# Shaping a minibinder for a bacterial response regulator receiver

A phenylalanine stands on a helix of the target, a bacterial response regulator receiver domain, with two valines nearby and charged side chains around them. A helical minibinder of 66 residues is modeled against this patch. All structures and binding effects described here are computed, and none has been tested in the laboratory.

Target sequence: MATGSILLVEDNEDDVYLTLRSFERHHFTNEINVASDGEEALDYLFGRNGKKMVHPMLILLDLNLPKMSGMEVLQAIKQTKQTSLIPVIILTSSREEQDMIKGYDLGANNFLCKPVDFVKFVDVVTKLGNYWLALNEPV

Starting binder: SEEELRAEIMAEYRERLAEAESPEEAREVIEAMLDRVRREYDNGDLSDDMAGEMAMLYLEQLAALQ

The binder meets the target mainly through its helices 2 and 3. Each mutant is compared with the parent, the best design so far. Changed residues always belong to the binder, and their contact partners to the target.

## 1. G52A and L59F

In helix 3, G52 grazes the target's H26, F118 and V119, while L59 rests against V122 and W132. The mutant is predicted to be strongly deleterious, with no reliable placement on the target. Both changes add bulk, which may crowd the interface.

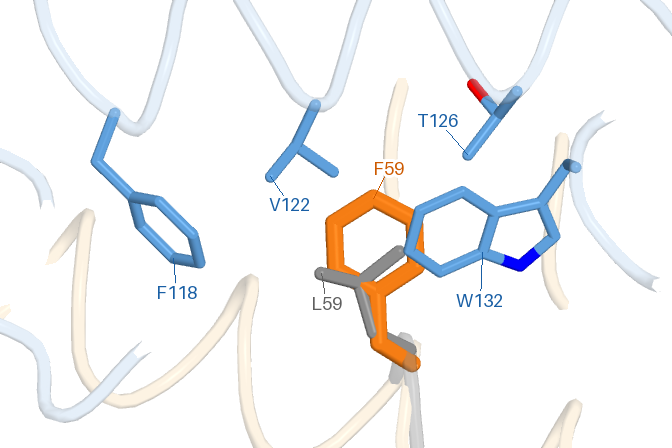
L59F laid onto the parent's pose, with the old side chain gray, the new one orange, and target F118, V122, T126 and W132 blue. Dashes in these pictures mark polar contacts in a single prediction; only those that persist from model to model count as bonds in the text.

## 2. D35E and D49W

D35 in helix 2 lies near the like-charged target D123, and D49 in helix 3 forms a salt bridge with R25. These changes are predicted to diminish binding sharply, and no dependable complex emerges. Tryptophan cannot keep that bridge, while glutamate may prolong the repulsion.

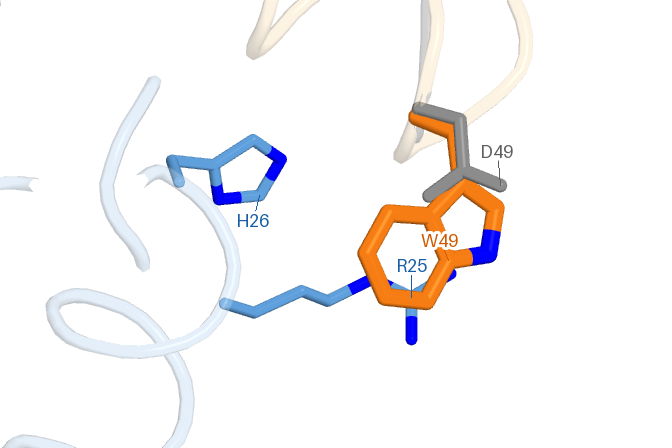
D49W overlaid on the parent's pose beside target R25 and H26.

## 3. L34R and M56Y

L34 in helix 2 contacts the target's V122 and T126, and M56 in helix 3 leans on F118. The pair is predicted to be deleterious. Its docking is uncertain, but arginine probably suits a largely nonpolar patch poorly, and tyrosine is less adaptable than methionine.

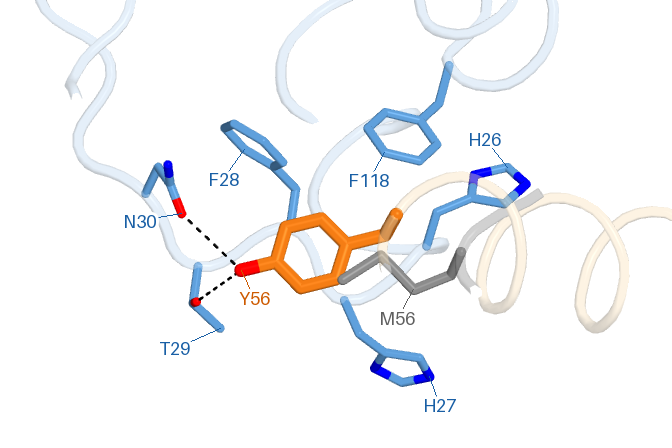
M56Y with target H26, H27, F28 and F118.

## 4. E31R and M56D

E31 in helix 2 only brushes target T126, whereas M56 lies against F118. Binding is predicted to diminish greatly, leaving no trustworthy contacts to inspect. One plausible cost is stripping water from aspartate beside an aromatic ring.

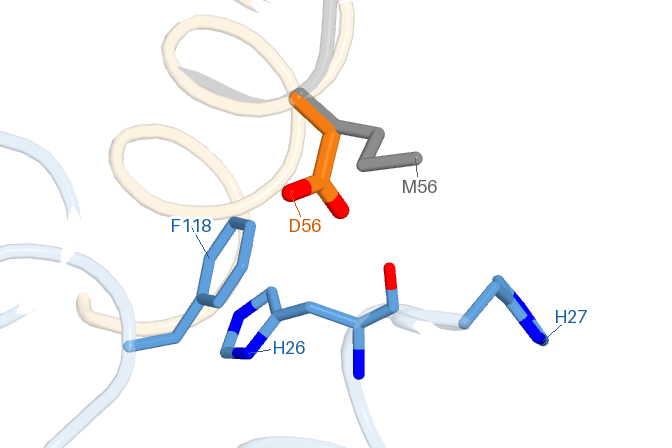
M56D in the parent's pose, near target H26, H27 and F118.

## 5. D35W and L59T

This mutant replaces the acid near target D123 and the leucine touching V122 and W132. The predicted effect is strongly deleterious, and the binding mode is unresolved. Small, polar threonine may sacrifice hydrophobic contact, although the bulky tryptophan could also be responsible.

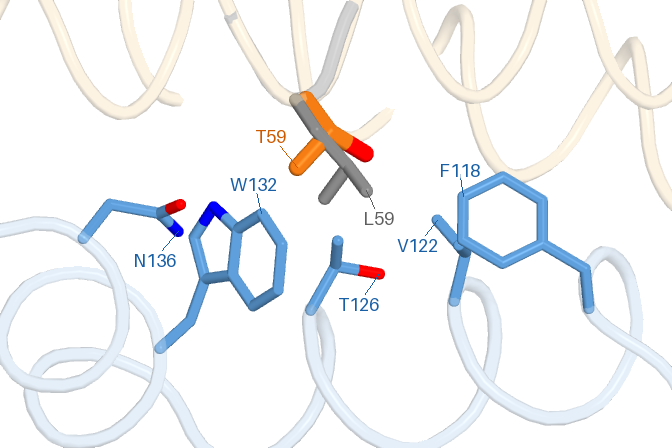
L59T superimposed on the parent's pose, with target F118, V122, T126 and W132.

## 6. G52S and A55V

G52 skims the target's H26, F118 and V119, and one turn along, A55 nestles against F118 and V122. Enlarging both is predicted to diminish binding severely. No convincing arrangement results, perhaps because helix 3 lies too close to the target to admit extra atoms.

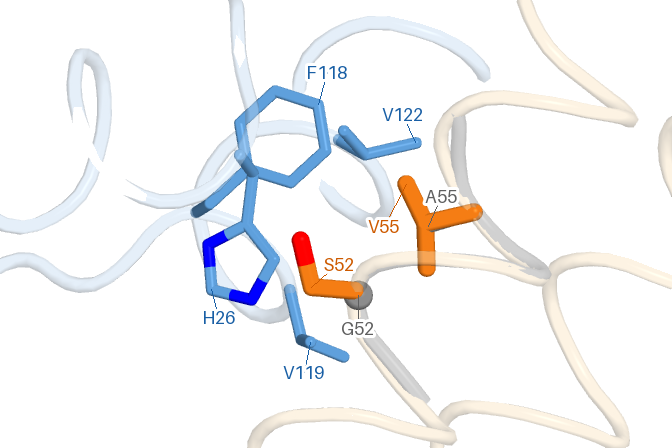
A55V and G52S mapped onto the parent's pose, facing target H26, F118, V119 and V122.

## 7. Y41M and A55L

Y41 in helix 2 hydrogen-bonds to target D117 and rests on D117 and V119; A55 meets F118 and V122. This combination is predicted to be highly deleterious and cannot be placed reliably. Methionine lacks tyrosine's hydroxyl, and leucine may overfill alanine's space.

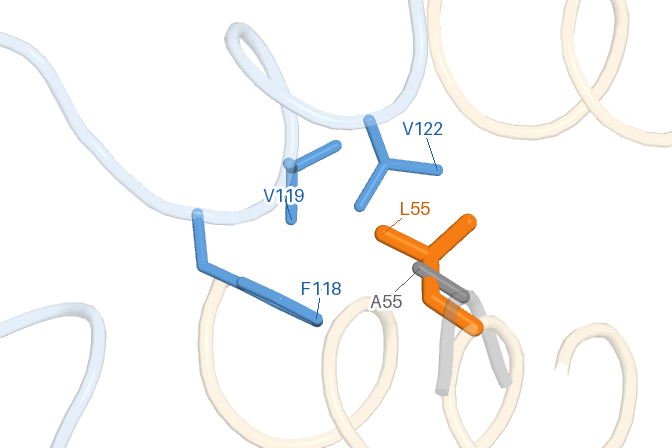
A55L laid onto the parent's pose against target F118, V119 and V122.

## 8. D35H and A55L

The same change beside target F118 and V122 now accompanies replacement of the acid near D123. Predicted binding again diminishes steeply, without a credible complex. Sharing this result with mutant 7 makes A55L the suspect, though it is never tried alone.

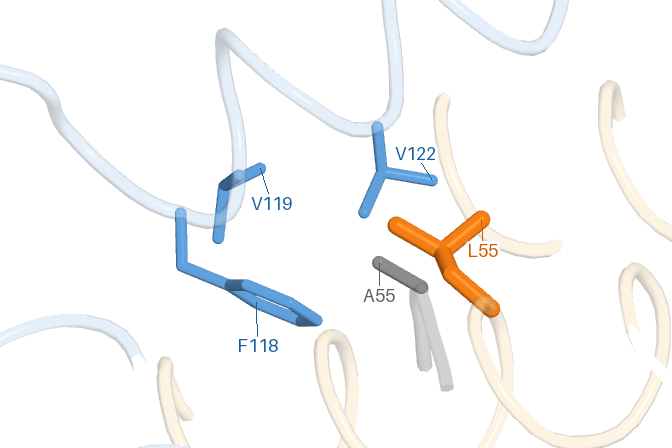
A55L with target F118, V119 and V122.

## 9. R38I and Y58F

R38 in helix 2 lies against target D123 and forms a salt bridge with it, but also sits near the positive K127. Y58 in helix 3 has no consistent partner. The mutant is predicted to boost binding greatly and becomes the parent.

I38 fits against the target's V119, K120 and D123, while F58 still makes no steady contact. Binder D42 gains a salt bridge to target K120, and binder D48 now sits near the like-charged target D117. Nonpolar packing and less repulsion from K127 may outweigh the lost bridge, though an indirect contribution from F58 is possible.

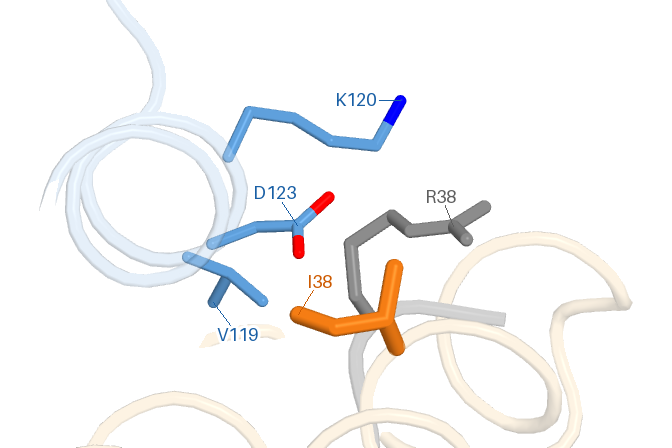
R38I among target V119, K120 and D123.

## 10. Y41H and L59V

In the new parent, Y41 still engages target D117 and V119, and L59 contacts V122. Shortening both is predicted to be strongly deleterious. The model settles on no clear complex, possibly because neither replacement reaches its former partners.

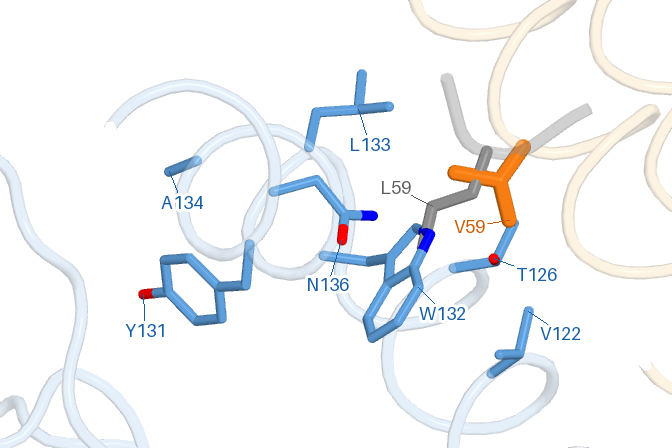
L59V with target V122, T126, Y131 and W132.

## 11. D48V and A63L

D48 in helix 3 forms a salt bridge with target R25 and a hydrogen bond with H26, close to D117. A63, late in that helix, has no stable contact. The changes are predicted to diminish binding drastically, and placement is unreliable. Valine offers no polar group and favors helices poorly, but leucine's bulk may matter too.

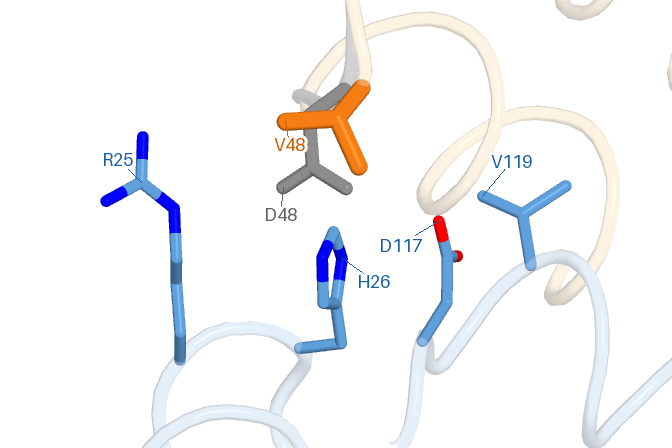
D48V overlaid on the parent's pose, with target R25, H26, D117 and V119.

## 12. D48S and A63V

The same positions change: D48, paired with target R25 and H26, and the unengaged A63. This mutant is predicted to be neutral, so the parent stays. S48 loses the salt bridge but makes a backbone hydrogen bond with H26, and V63 reaches the target's Y131 and L135. Either the bridge is dispensable or the new packing compensates.

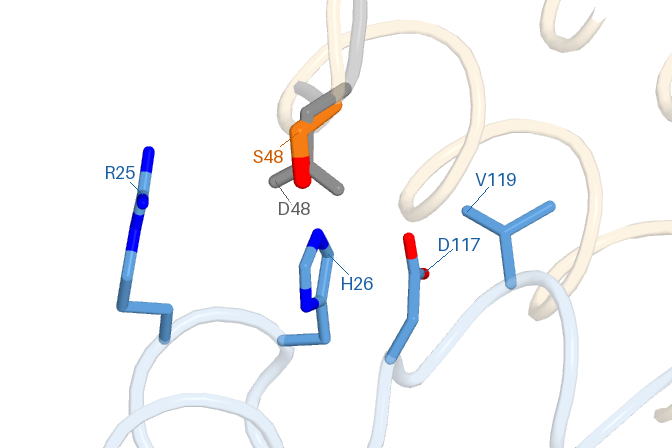
D48S beside target R25, H26, D117 and V119.

## 13. D48N and L62Q

An amide replaces the acid that engages target R25 and H26, and another replaces L62 in helix 3, which grazes T126. The predicted effect is neutral, and neither change is kept. N48 retains a hydrogen bond to H26, Q62 brushes T126 and N130, and binder D35 gains a salt bridge with target K127. That gain, with less repulsion from D117, may offset the lost bridge to R25.

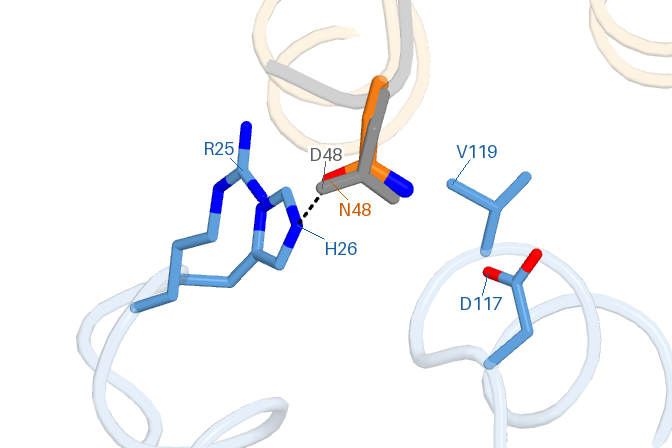
D48N near target R25, H26, D117 and V119.

## 14. L34Q and G52W

L34 covers the target's V122 and T126, and G52 lightly meets H26, F118 and V119. Together the changes are predicted to be severely deleterious, with no dependable docking. Tryptophan probably cannot fit in glycine's place, and glutamine makes a hydrophobic contact polar.

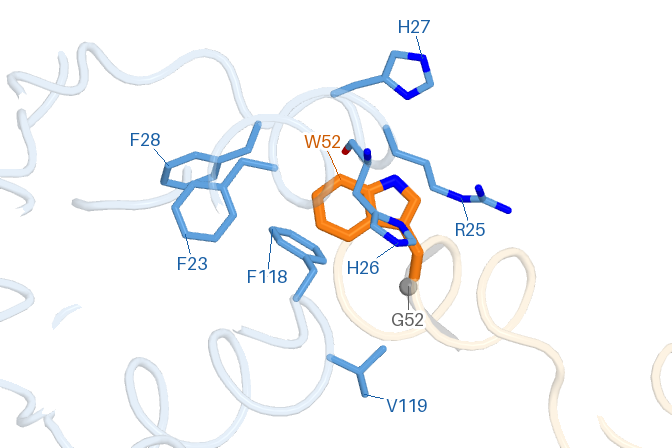
G52W set in the parent's pose among target R25, H26, F28, F118 and V119.

## 15. A51V and A63S

A51 in helix 3 sits against target V119, while A63 lacks a regular partner. Binding is predicted to diminish greatly, and the complex is poorly defined. Crowding at position 51 seems the likelier cause, since that alanine is already in contact, but the changes are not separated.

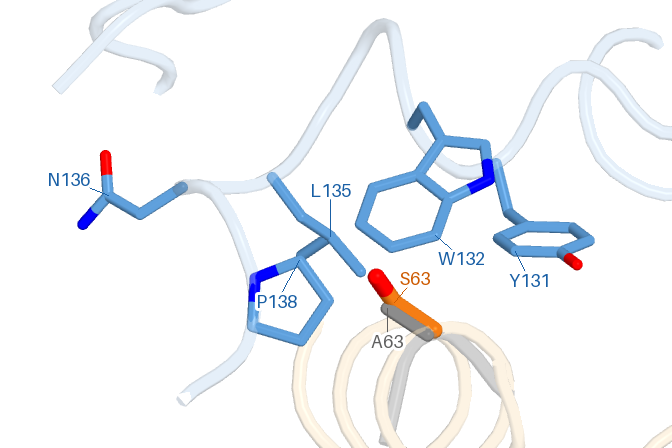
A63S on the parent's pose, with target Y131, W132, L135 and N136.

## 16. G52L and Q66E

G52 faces target H26, F118 and V119; the terminal Q66 has no lasting contact. The mutant is predicted to be strongly deleterious and finds no convincing fit. Every replacement of G52 has fared badly, always alongside another change, which suggests there is little room for a side chain.

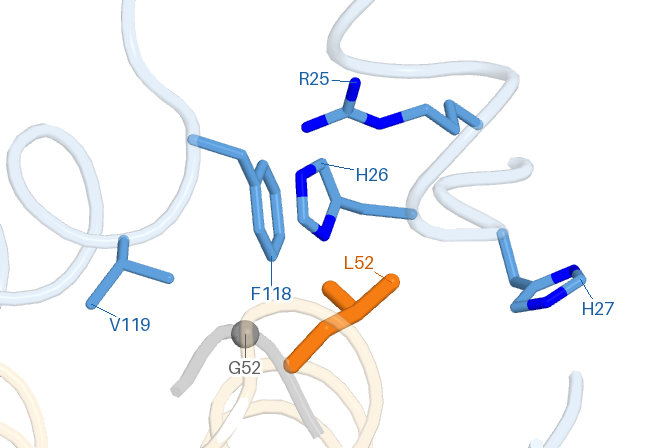
G52L with target R25, H26, H27, F118 and V119.

## 17. D48Q and A51N

D48 pairs with the target's R25 and H26, and A51 touches V119. These changes are predicted to diminish binding sharply, leaving the new contacts unknown. Because an amide at position 48 is tolerated in mutant 13, suspicion falls more on pressing a larger, polar N51 against V119.

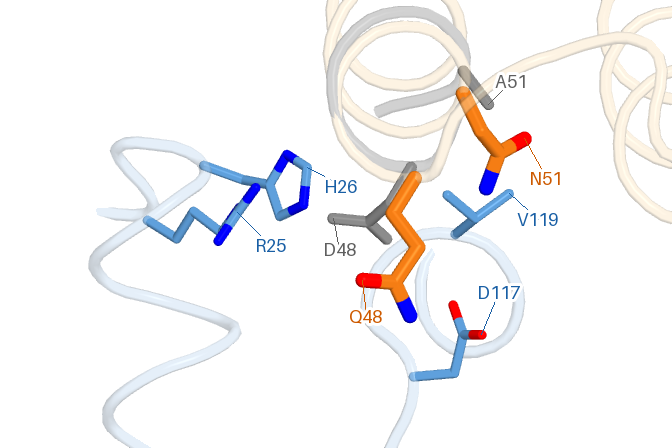
D48Q and A51N superimposed on the parent's pose beside target R25, H26, D117 and V119.

## 18. D48E and E53D

D48, the partner of target R25 and H26, grows by one carbon, while E53 in helix 3, which just reaches H26, shrinks by one. The exchange is predicted to be beneficial, and both changes enter the parent.

E48 keeps the salt bridge to R25 and remains near D117, but gives up the hydrogen bond to H26. D53 now hydrogen-bonds to H26, including through a backbone contact. Dividing these two partners between two acids may give each a better geometry.

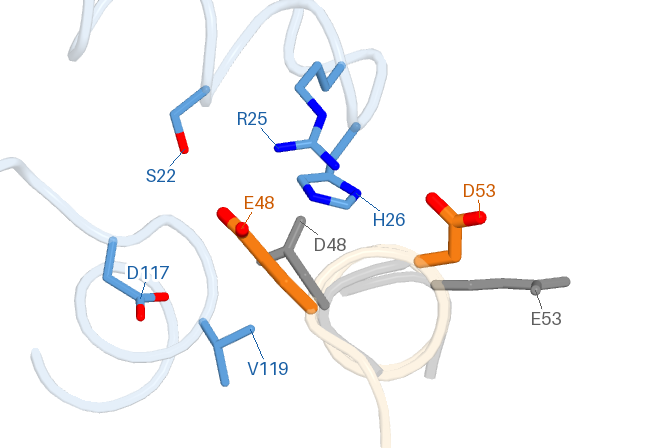
D48E and E53D with target S22, R25, H26 and D117.

## 19. R27M and A63E

In this parent, R27 of binder helix 2 hydrogen-bonds to target Y131, and A63 skims Y131, W132 and L135. The mutant is predicted to be deleterious and is not kept.

M27 only brushes target N130, while E63 hydrogen-bonds to W132. Binder E48 gains contacts with target S22, H26 and D117. However, the binder loses D42's bridge to K120, D53's backbone hydrogen bond with H26 and A55's contact with V122. Such distant effects suggest a shift of the whole binder that costs more than the new bonds return.

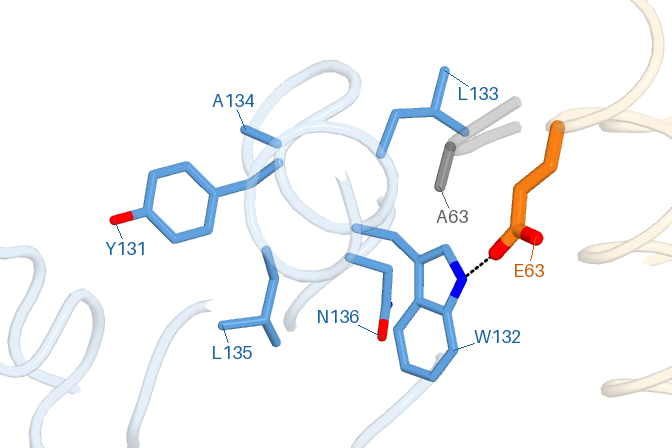
A63E near target Y131, W132, A134 and L135.

## The resulting design

Mutant 18 is the best overall. It carries R38I, D48E, E53D and Y58F, and is predicted to bind far better than the starting design.

Final binder: SEEELRAEIMAEYRERLAEAESPEEAREVIEAMLDRVIREYDNGDLSEDMAGDMAMLFLEQLAALQ

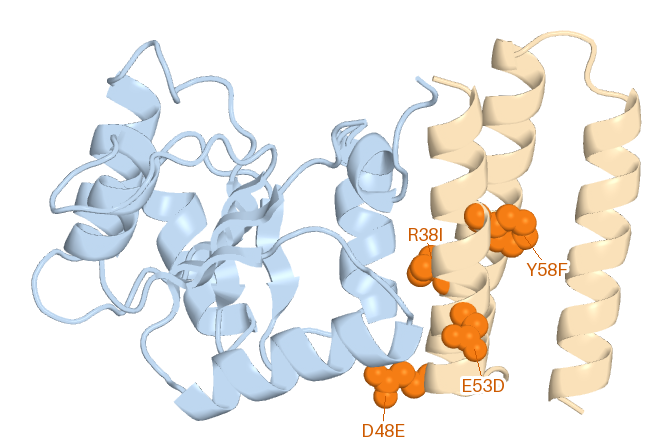
The whole final complex, with the target pale blue, the binder pale orange, and side chains that differ from the start as orange spheres.

## What this target wants

The predictions favor a closely fitted nonpolar center with polar contacts around it, although paired changes leave each position's role an inference. Binder L34, I38, M56 and L59 supply hydrophobic side chains for the target's F118, V119, V122 and T126. Binder A51, G52 and A55 appear to need their small size so that helix 3 can lie close.

Around this center, the models favor tyrosine at binder position 41 for target D117, an acid at 42 for K120, acids at 48 and 49 for R25, and aspartate at 53 for H26. Position 48 also tolerates serine or asparagine in the combinations tried.

The predictions argue against enlarging the three small residues, putting polar or charged groups at 34, 56 or 59, reshaping L59, or trading established contacts for extra hydrogen bonds at the edge.